# Tuning a minibinder against a PLP-dependent protein subunit

The target is the beta subunit of a pyridoxal-5'-phosphate-dependent protein from Enterobacterales. Its binding site combines a beta strand, neighbouring helices and the loops around them.

Target sequence: MINEMMKVPDGATVAAMLRLEQILGRRPGASTGTNFWGMLQVAKRLRAQGQSAALVTLLCDSGERYPDTYYNPQWVAEQIGDIQAWQRELQ

Starting minibinder, 63 residues: MEARFPDGGVARFEPDDPGKPPDFLAARVRPDRPAELYVFDYDADEPAVYEILPNGSLRRLAN

This is the structural model for those sequences.
């Protein structure tokens, strides 16, 4: 997968970060959110293509740099917009 | 480094800090069954496992 570039919308990144916070009990960084979203999309595509795979995303970055941006719902609404569609996809 | 899945599958990856085992997520894809997300916490005995549903939703599996 990972040998092709994947463009991930900022709203998908935020939705992924928020879902991972629920799963992990701690806030991941934006790079982790982007990579998580991407991993899930690739996994769905490969499965639909009848392929087997094992995909990995490291949890090495931290959300501490984002409390006023990606983890601020008002900032997200103003700068990114409505992310509910992506959040519903990750439920 | 490698992650070993219960079905015998293996994923290899390069950690950011080779002296410290990382926490990581892994997706295991097999065409004849639902995809699974594994949450590998270095300190946990067993990973938490979620089913990745066709719509992208995650359902926690037992353990």
């Amino acid at each position: 997968m990972i040998n092709e570039m994947m463009k991930v919308p900022d709203g998908a990144t935020v939705a992924a970060m928020l879902r991972l916070e629920q799963i992990l009990g701690r806030r991941p960084g934006a790079s982790t959110g982007t990579n998580f979203w991407g991993m899930l999309q690739v996994a769905k595509r490969l499965r639909a293509q009848g392929q087997s795979a094992a995909l990995v995303t490291l949890l090495c970055d931290s959300g501490e740099r984002y409390p006023d941006t990606y983890y601020n719902p008002q900032w997200v609404a103003e700068q990114i917009g409505d992310i509910q569609a992506w959040q519903r996809e990750l439920q | 480094m490698e992650a070993r899945f219960p079905d015998g599958g293996v994923a290899r990856f390069e950690p950011d800090d080779p002296g410290k085992p990382p926490d990581f997520l892994a997706a295991r894809v097999r065409p004849d069954r639902p995809a699974e997300l594994y949450v590998f916490d270095y300190d946990a005995d067993e990973p938490a496992v979620y089913e990745i549903l066709p719509n992208g939703s995650l359902r926690r599996l037992a353990n």

Every structure and every shift in binding described here is computed from a model of the interface, not measured. Each variant is compared with the parent sequence, the best design up to that point.

## 1. Position 58

Problem: What does L to M at position 58, in the binder's sixth strand, do?

Solution: The variant ranks about level, and the parent sequence stays. Methionine meets target I23 and F36, and the position's backbone hydrogen bond moves from target R19 to Q91. Contacts lost along the target strand may offset these gains.

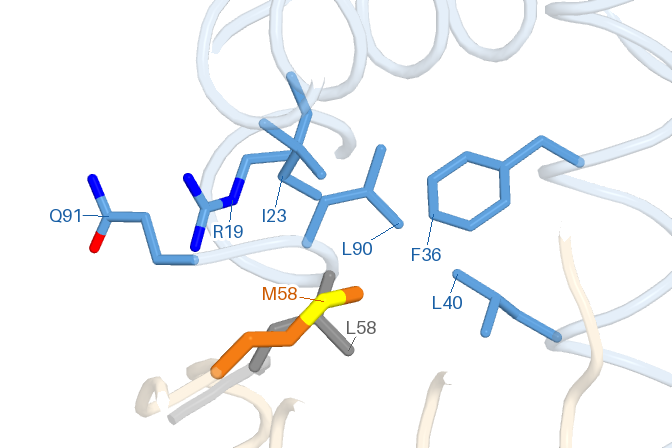
L to M at position 58 near target R19, I23, F36 and Q91, with the old side chain gray, the new one orange and target residues blue. These views use one predicted model apiece and draw its polar contacts as dashes; the description keeps to bonds found in a majority of the models.

## 2. Position 37

Problem: How does L to V at position 37, in the fourth strand, fare?

Solution: It ranks worse. Leucine rests against target F36, while valine only grazes F36, M39 and L40, probably because it is too short to reach this hydrophobic surface.

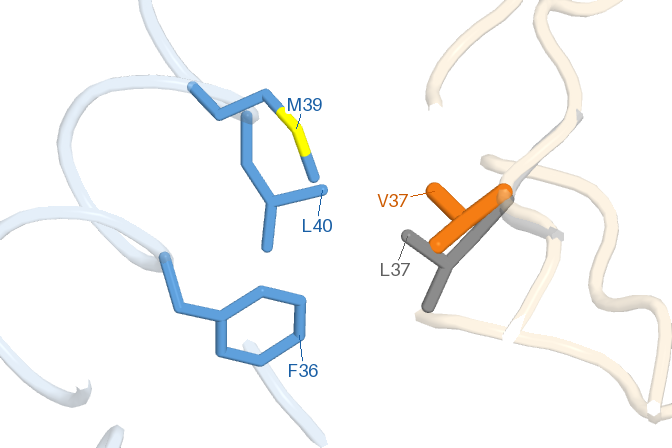
L to V at position 37, with target F36, M39 and L40.

## 3. Positions 23 and 52

Problem: What follows from D to E at loop position 23 with I to P at position 52, in the fifth strand?

Solution: The pair comes out far behind in the prediction, with no reliable binding arrangement. In the parent sequence, D23 forms a salt bridge with target R26, and I52 touches target L40. A longer acid could misalign the bridge, or proline could disrupt the strand.

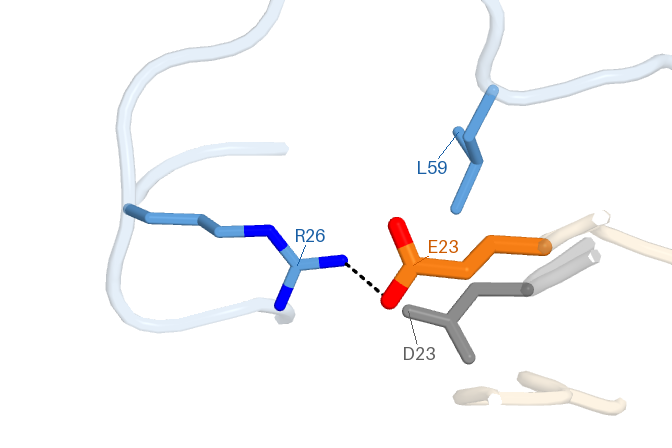
D to E at position 23, with target R26 and L59.

## 4. Position 27

Problem: What about A to D at position 27, in the third strand?

Solution: This variant ranks far worse and cannot be placed confidently on the target. Alanine sits against target M39 and L55 and shares a backbone hydrogen bond with the latter. Burying a charge among such oily neighbours is probably costly.

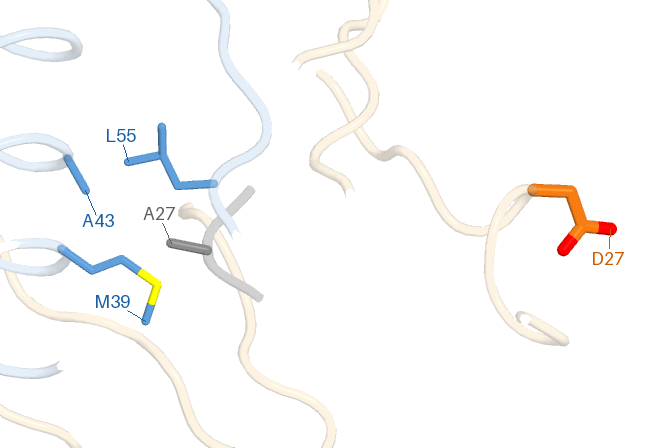
A to D at position 27, laid onto the earlier design's pose, with target M39, A43 and L55.

## 5. Position 62

Problem: Does A to P at position 62, in the binder's tail, matter?

Solution: It ranks better and becomes the parent sequence. Neither residue holds a steady contact with the target, and the shifts elsewhere offer no clear explanation. Proline may stiffen the tail.

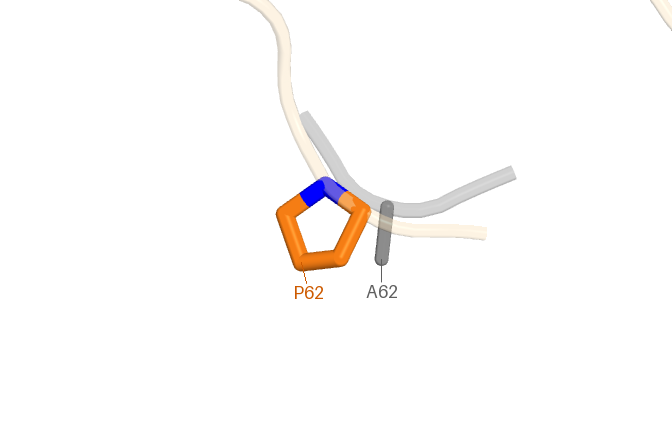
A to P at position 62, with no target residue close enough to draw.

## 6. Position 31

Problem: What does P to L at loop position 31 bring?

Solution: The prediction is essentially a tie, so proline stays. Both residues lie against target G50 and Q51, and although leucine gives up target S52, binder V29 picks it up.

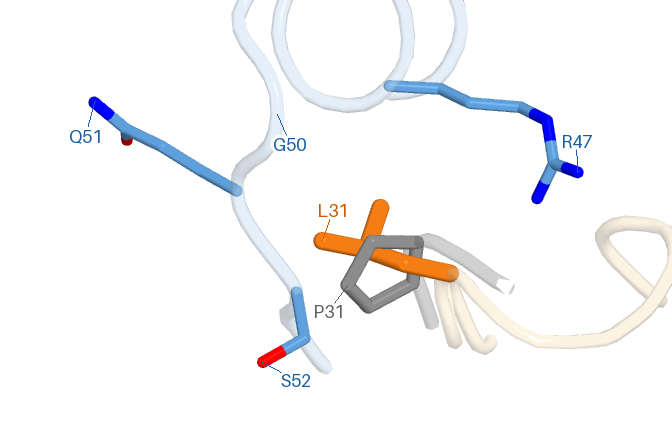
P to L at position 31, with target R47, G50, Q51 and S52.

## 7. Positions 24 and 52

Problem: How do two strand changes, F to V at position 24 and I to Y at position 52, perform?

Solution: Together they rank far worse. Phenylalanine covers target V56 and L58, which valine hardly reaches. Tyrosine keeps the contact with target L40 and adds K44. Lost aromatic cover is a plausible cause, but neither change is tested alone.

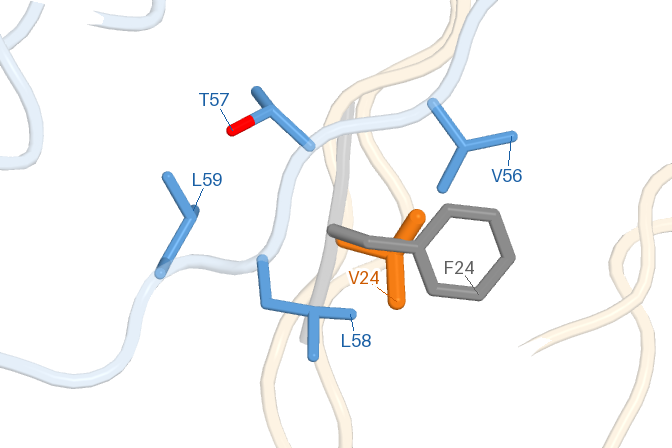
F to V at position 24, with target V56, T57, L58 and L59.

## 8. Positions 33 and 39

Problem: What happens with R to L at loop position 33 and V to Q at position 39, in the fourth strand?

Solution: The variant comes out behind in the prediction. Position 33 keeps its backbone hydrogen bond to target R47. Glutamine presses on target L24, which valine only brushes, and a polar amide may suit that spot poorly, though losing the arginine could also matter.

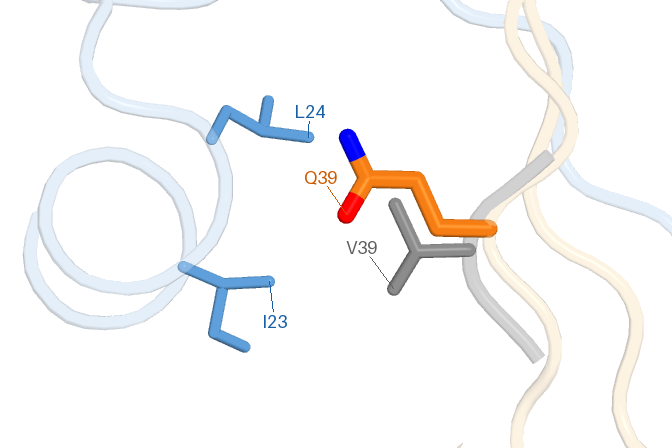
V to Q at position 39, with target I23 and L24.

## 9. Positions 26 and 44

Problem: Where do A to V at position 26, in the third strand, and A to R at loop position 44 lead?

Solution: They come out ahead in the prediction, and both are carried forward. Valine reaches target A54, whereas alanine only skims the target strand. Arginine gives a previously unengaged position a hydrogen bond to the backbone of target I23. Either longer side chain could be responsible.

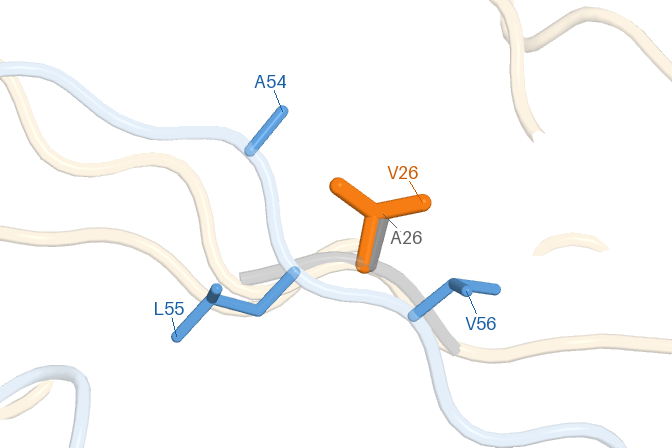
A to V at position 26, with target A54, L55 and V56.

## 10. Positions 14 and 55

Problem: What do two loop changes, E to P at position 14 and N to S at position 55, do?

Solution: The variant ranks better and takes over as the parent sequence. Position 14 has no steady target contact either way, and position 55 stays at the fringe of target K44 and E89. Nearby, binder S57 gains a hydrogen bond to the backbone of target E89, so a subtle adjustment of loop shape may contribute.

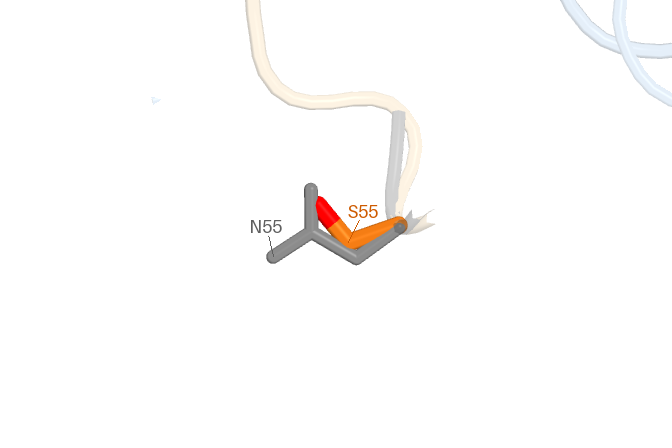
N to S at position 55, with no target residue near enough to show.

## 11. Positions 27 and 58

Problem: How does A to I at position 27 fare alongside L to M at position 58?

Solution: The combination ranks worse. Isoleucine adds target L40 and methionine adds target F36 and L90, but binder R44 and S57 lose their recently gained hydrogen bonds. Methionine alone is neutral in an earlier parent sequence, which points tentatively to crowding at position 27.

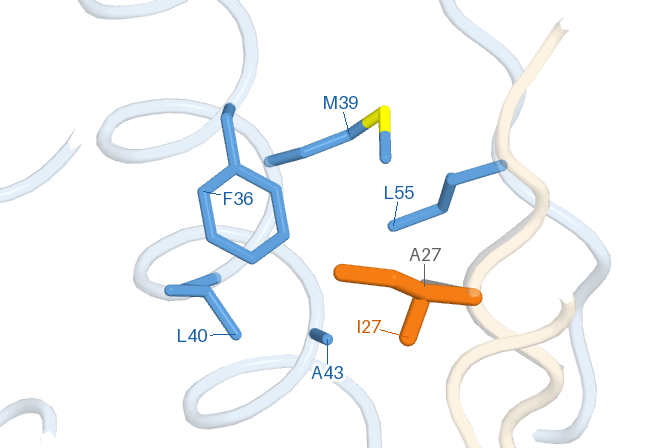
A to I at position 27, with target M39, L40 and L55.

## 12. Position 25

Problem: What is the effect of L to Y at position 25, in the third strand?

Solution: It comes out far behind in the prediction. Tyrosine keeps leucine's contacts with target L20, F36, T57 and L59, adds T32 and M39, and hydrogen bonds to the T32 backbone. However, binder R44 loses its bond to target I23. The large, polar-tipped ring may strain a pocket that leucine already fits.

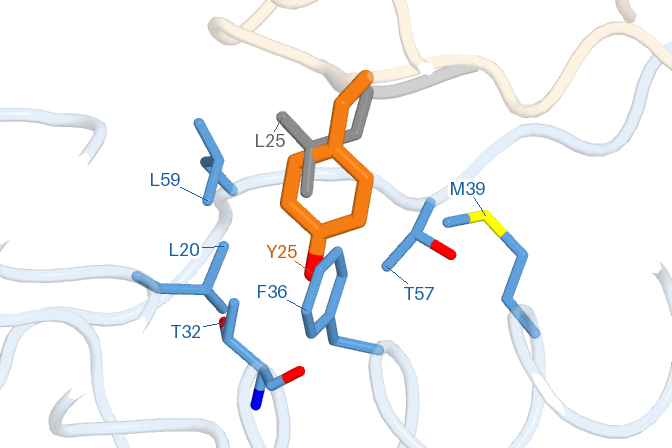
L to Y at position 25, with target L20, T32, F36, M39, T57 and L59.

## 13. Positions 25 and 27

Problem: What about L to F at position 25 with A to Y at position 27?

Solution: This pair ranks worse. Phenylalanine trades packing against target F36 and T57 for L24, while tyrosine spreads across the target's helix and strand and hydrogen bonds to T57. Two rings may be more than this space comfortably holds.

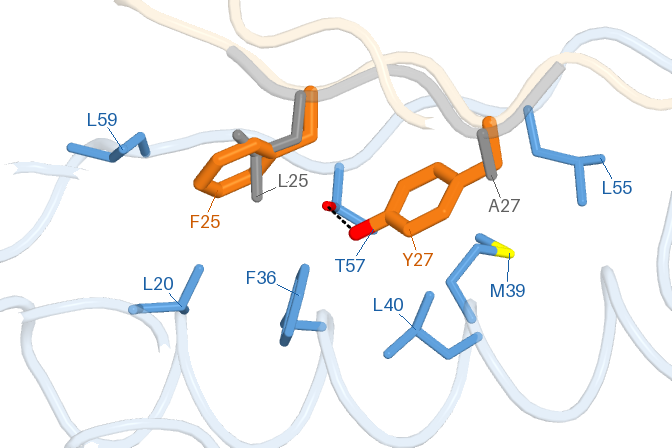
L to F at position 25 and A to Y at position 27, with target L20, F36, M39, L55 and T57.

## 14. Positions 27 and 41

Problem: How do A to P at position 27 and D to N at loop position 41 compare with the parent sequence?

Solution: They rank far worse. Proline still touches target M39 and keeps a backbone bond to L55, but it lacks an amide hydrogen and may distort the strand pairing. Asparagine loses aspartate's faint contact with target L24 and R26, which could contribute.

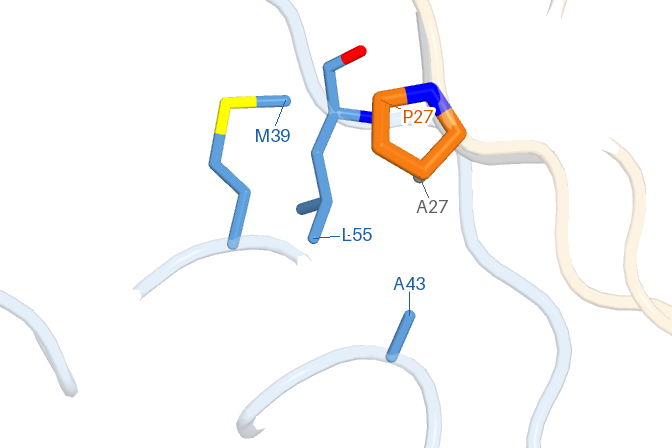
A to P at position 27, with target M39, A43 and L55.

## 15. Position 41

Problem: What does D to F at position 41 do on its own?

Solution: The ranking hardly moves, so aspartate stays. The ring makes firmer contact with target L24, but binder R44 loses its hydrogen bond to target I23, and the two effects may cancel.

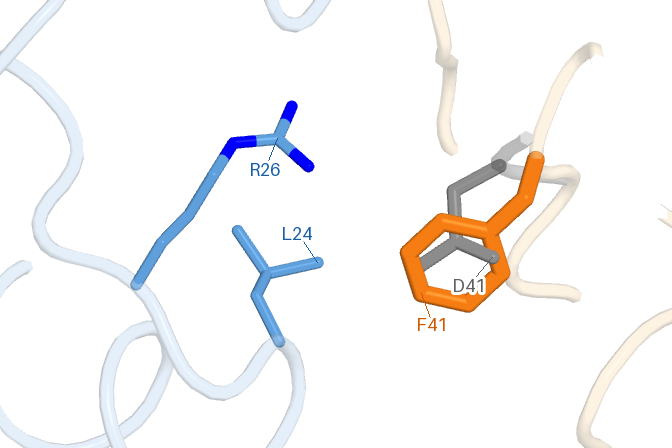
D to F at position 41, with target L24 and R26.

## 16. Positions 29 and 58

Problem: What comes of V to E at position 29, in the third strand, with L to F at position 58?

Solution: The variant falls far behind in the prediction. Glutamate forms a salt bridge with target R47 but abandons valine's packing against A43, L46 and A53, probably a poor trade. Phenylalanine settles against target R19, F36 and L40, and may add to the cost, since binder I52 loses its own contact with L40.

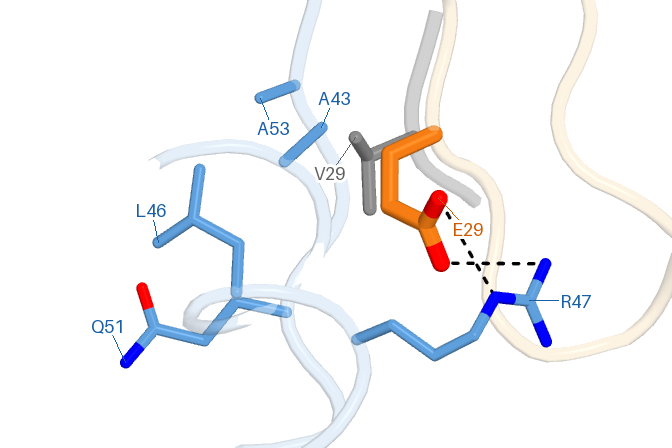
V to E at position 29, with target A43, L46, R47 and A53.

## 17. Positions 26 and 58

Problem: And V to N at position 26 with L to F at position 58?

Solution: These rank far worse. Asparagine hydrogen bonds to the backbone of target L55, where valine sits only lightly against the strand. Phenylalanine reaches target F36, L40 and L90, but the backbone bond to R19 disappears. Asparagine's low preference for strands, the ring's bulk or both may be at fault.

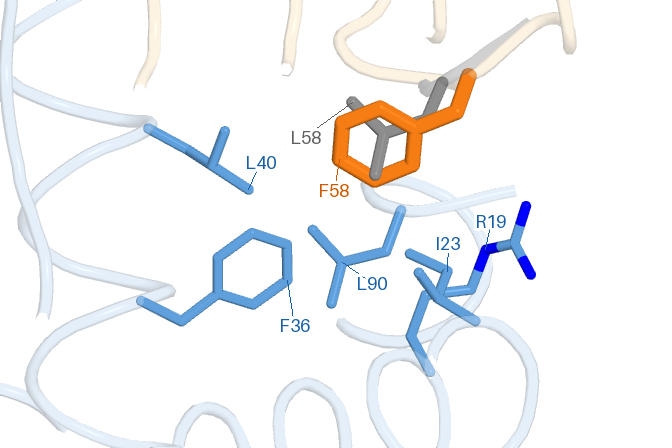
L to F at position 58, with target R19, F36, L40 and L90.

## 18. Positions 13 and 27

Problem: How does F to L at position 13, in the second strand, do with A to Q at position 27?

Solution: The prediction puts the pair far behind. Phenylalanine spans target A54, L55 and V56, while leucine scarcely reaches V56. Glutamine brings a polar group against target M39 and L40. Either could weaken the modelled hydrophobic interface.

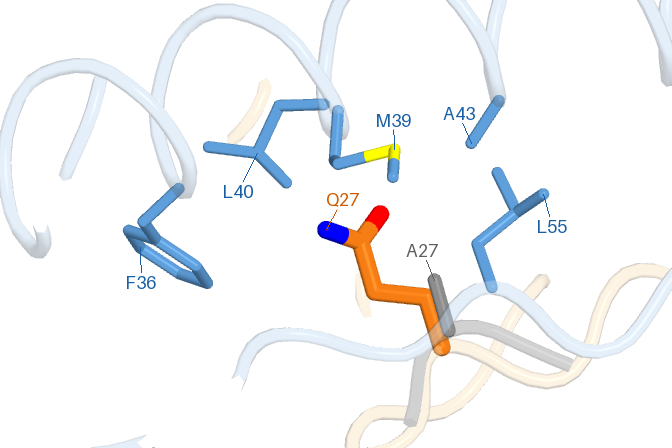
A to Q at position 27, with target M39, L40 and L55.

## 19. Position 50

Problem: What happens with Y to M at position 50, in the fifth strand?

Solution: It ranks far worse. Both side chains touch target I23, though binder R44 loses its bond to that residue's backbone. The contacts do not explain so large a drop, but a rigid ring may support this region better than a flexible chain.

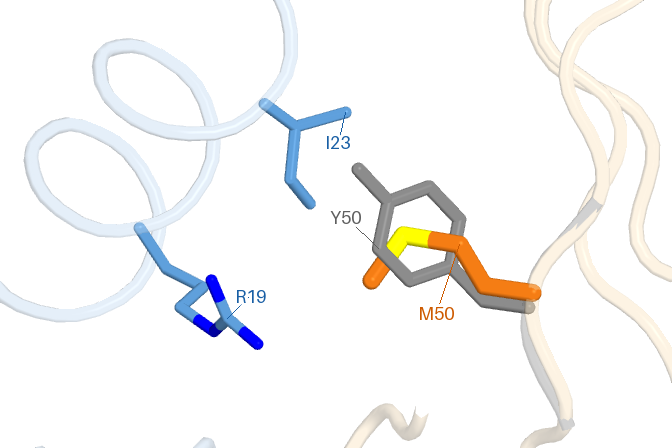
Y to M at position 50, with target R19 and I23.

## The resulting design

The best design is variant 10, which ranks far better than the start and has a confidently predicted interface. It carries E to P at position 14, A to V at position 26, A to R at position 44, N to S at position 55 and A to P at position 62.

Final sequence: MEARFPDGGVARFPPDDPGKPPDFLVARVRPDRPAELYVFDYDRDEPAVYEILPSGSLRRLPN

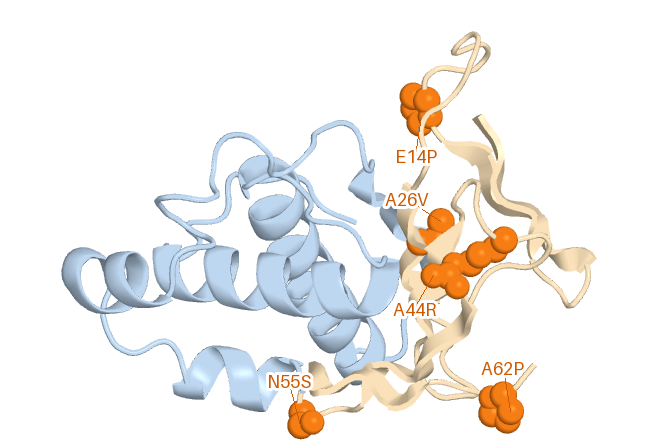
The final complex, with the target pale blue, the binder pale orange and side chains that differ from the start as orange spheres.

## What this target wants

The predictions favor a binder strand that pairs with the target's backbone through positions 23, 25, 27 and 29. The preferred side chains are aspartate at 23 facing target R26, leucine at 25, a small alanine at 27 and valine at 29. Around them, the favored design keeps aromatic F13 and F24 over the target strand, with L37, Y50 and I52 against the helices. Several of these preferences rest only on paired changes.

Predicted gains come from leaving that core intact and adjusting its surroundings: proline at 62, valine at 26 together with arginine at 44, and proline at 14 together with serine at 55. The predictions disfavor variants that put charges, polar groups, proline or larger rings into the pairing strand's hydrophobic positions, or that trim the side chains flanking it. Extra contacts alone do not reliably improve predicted binding.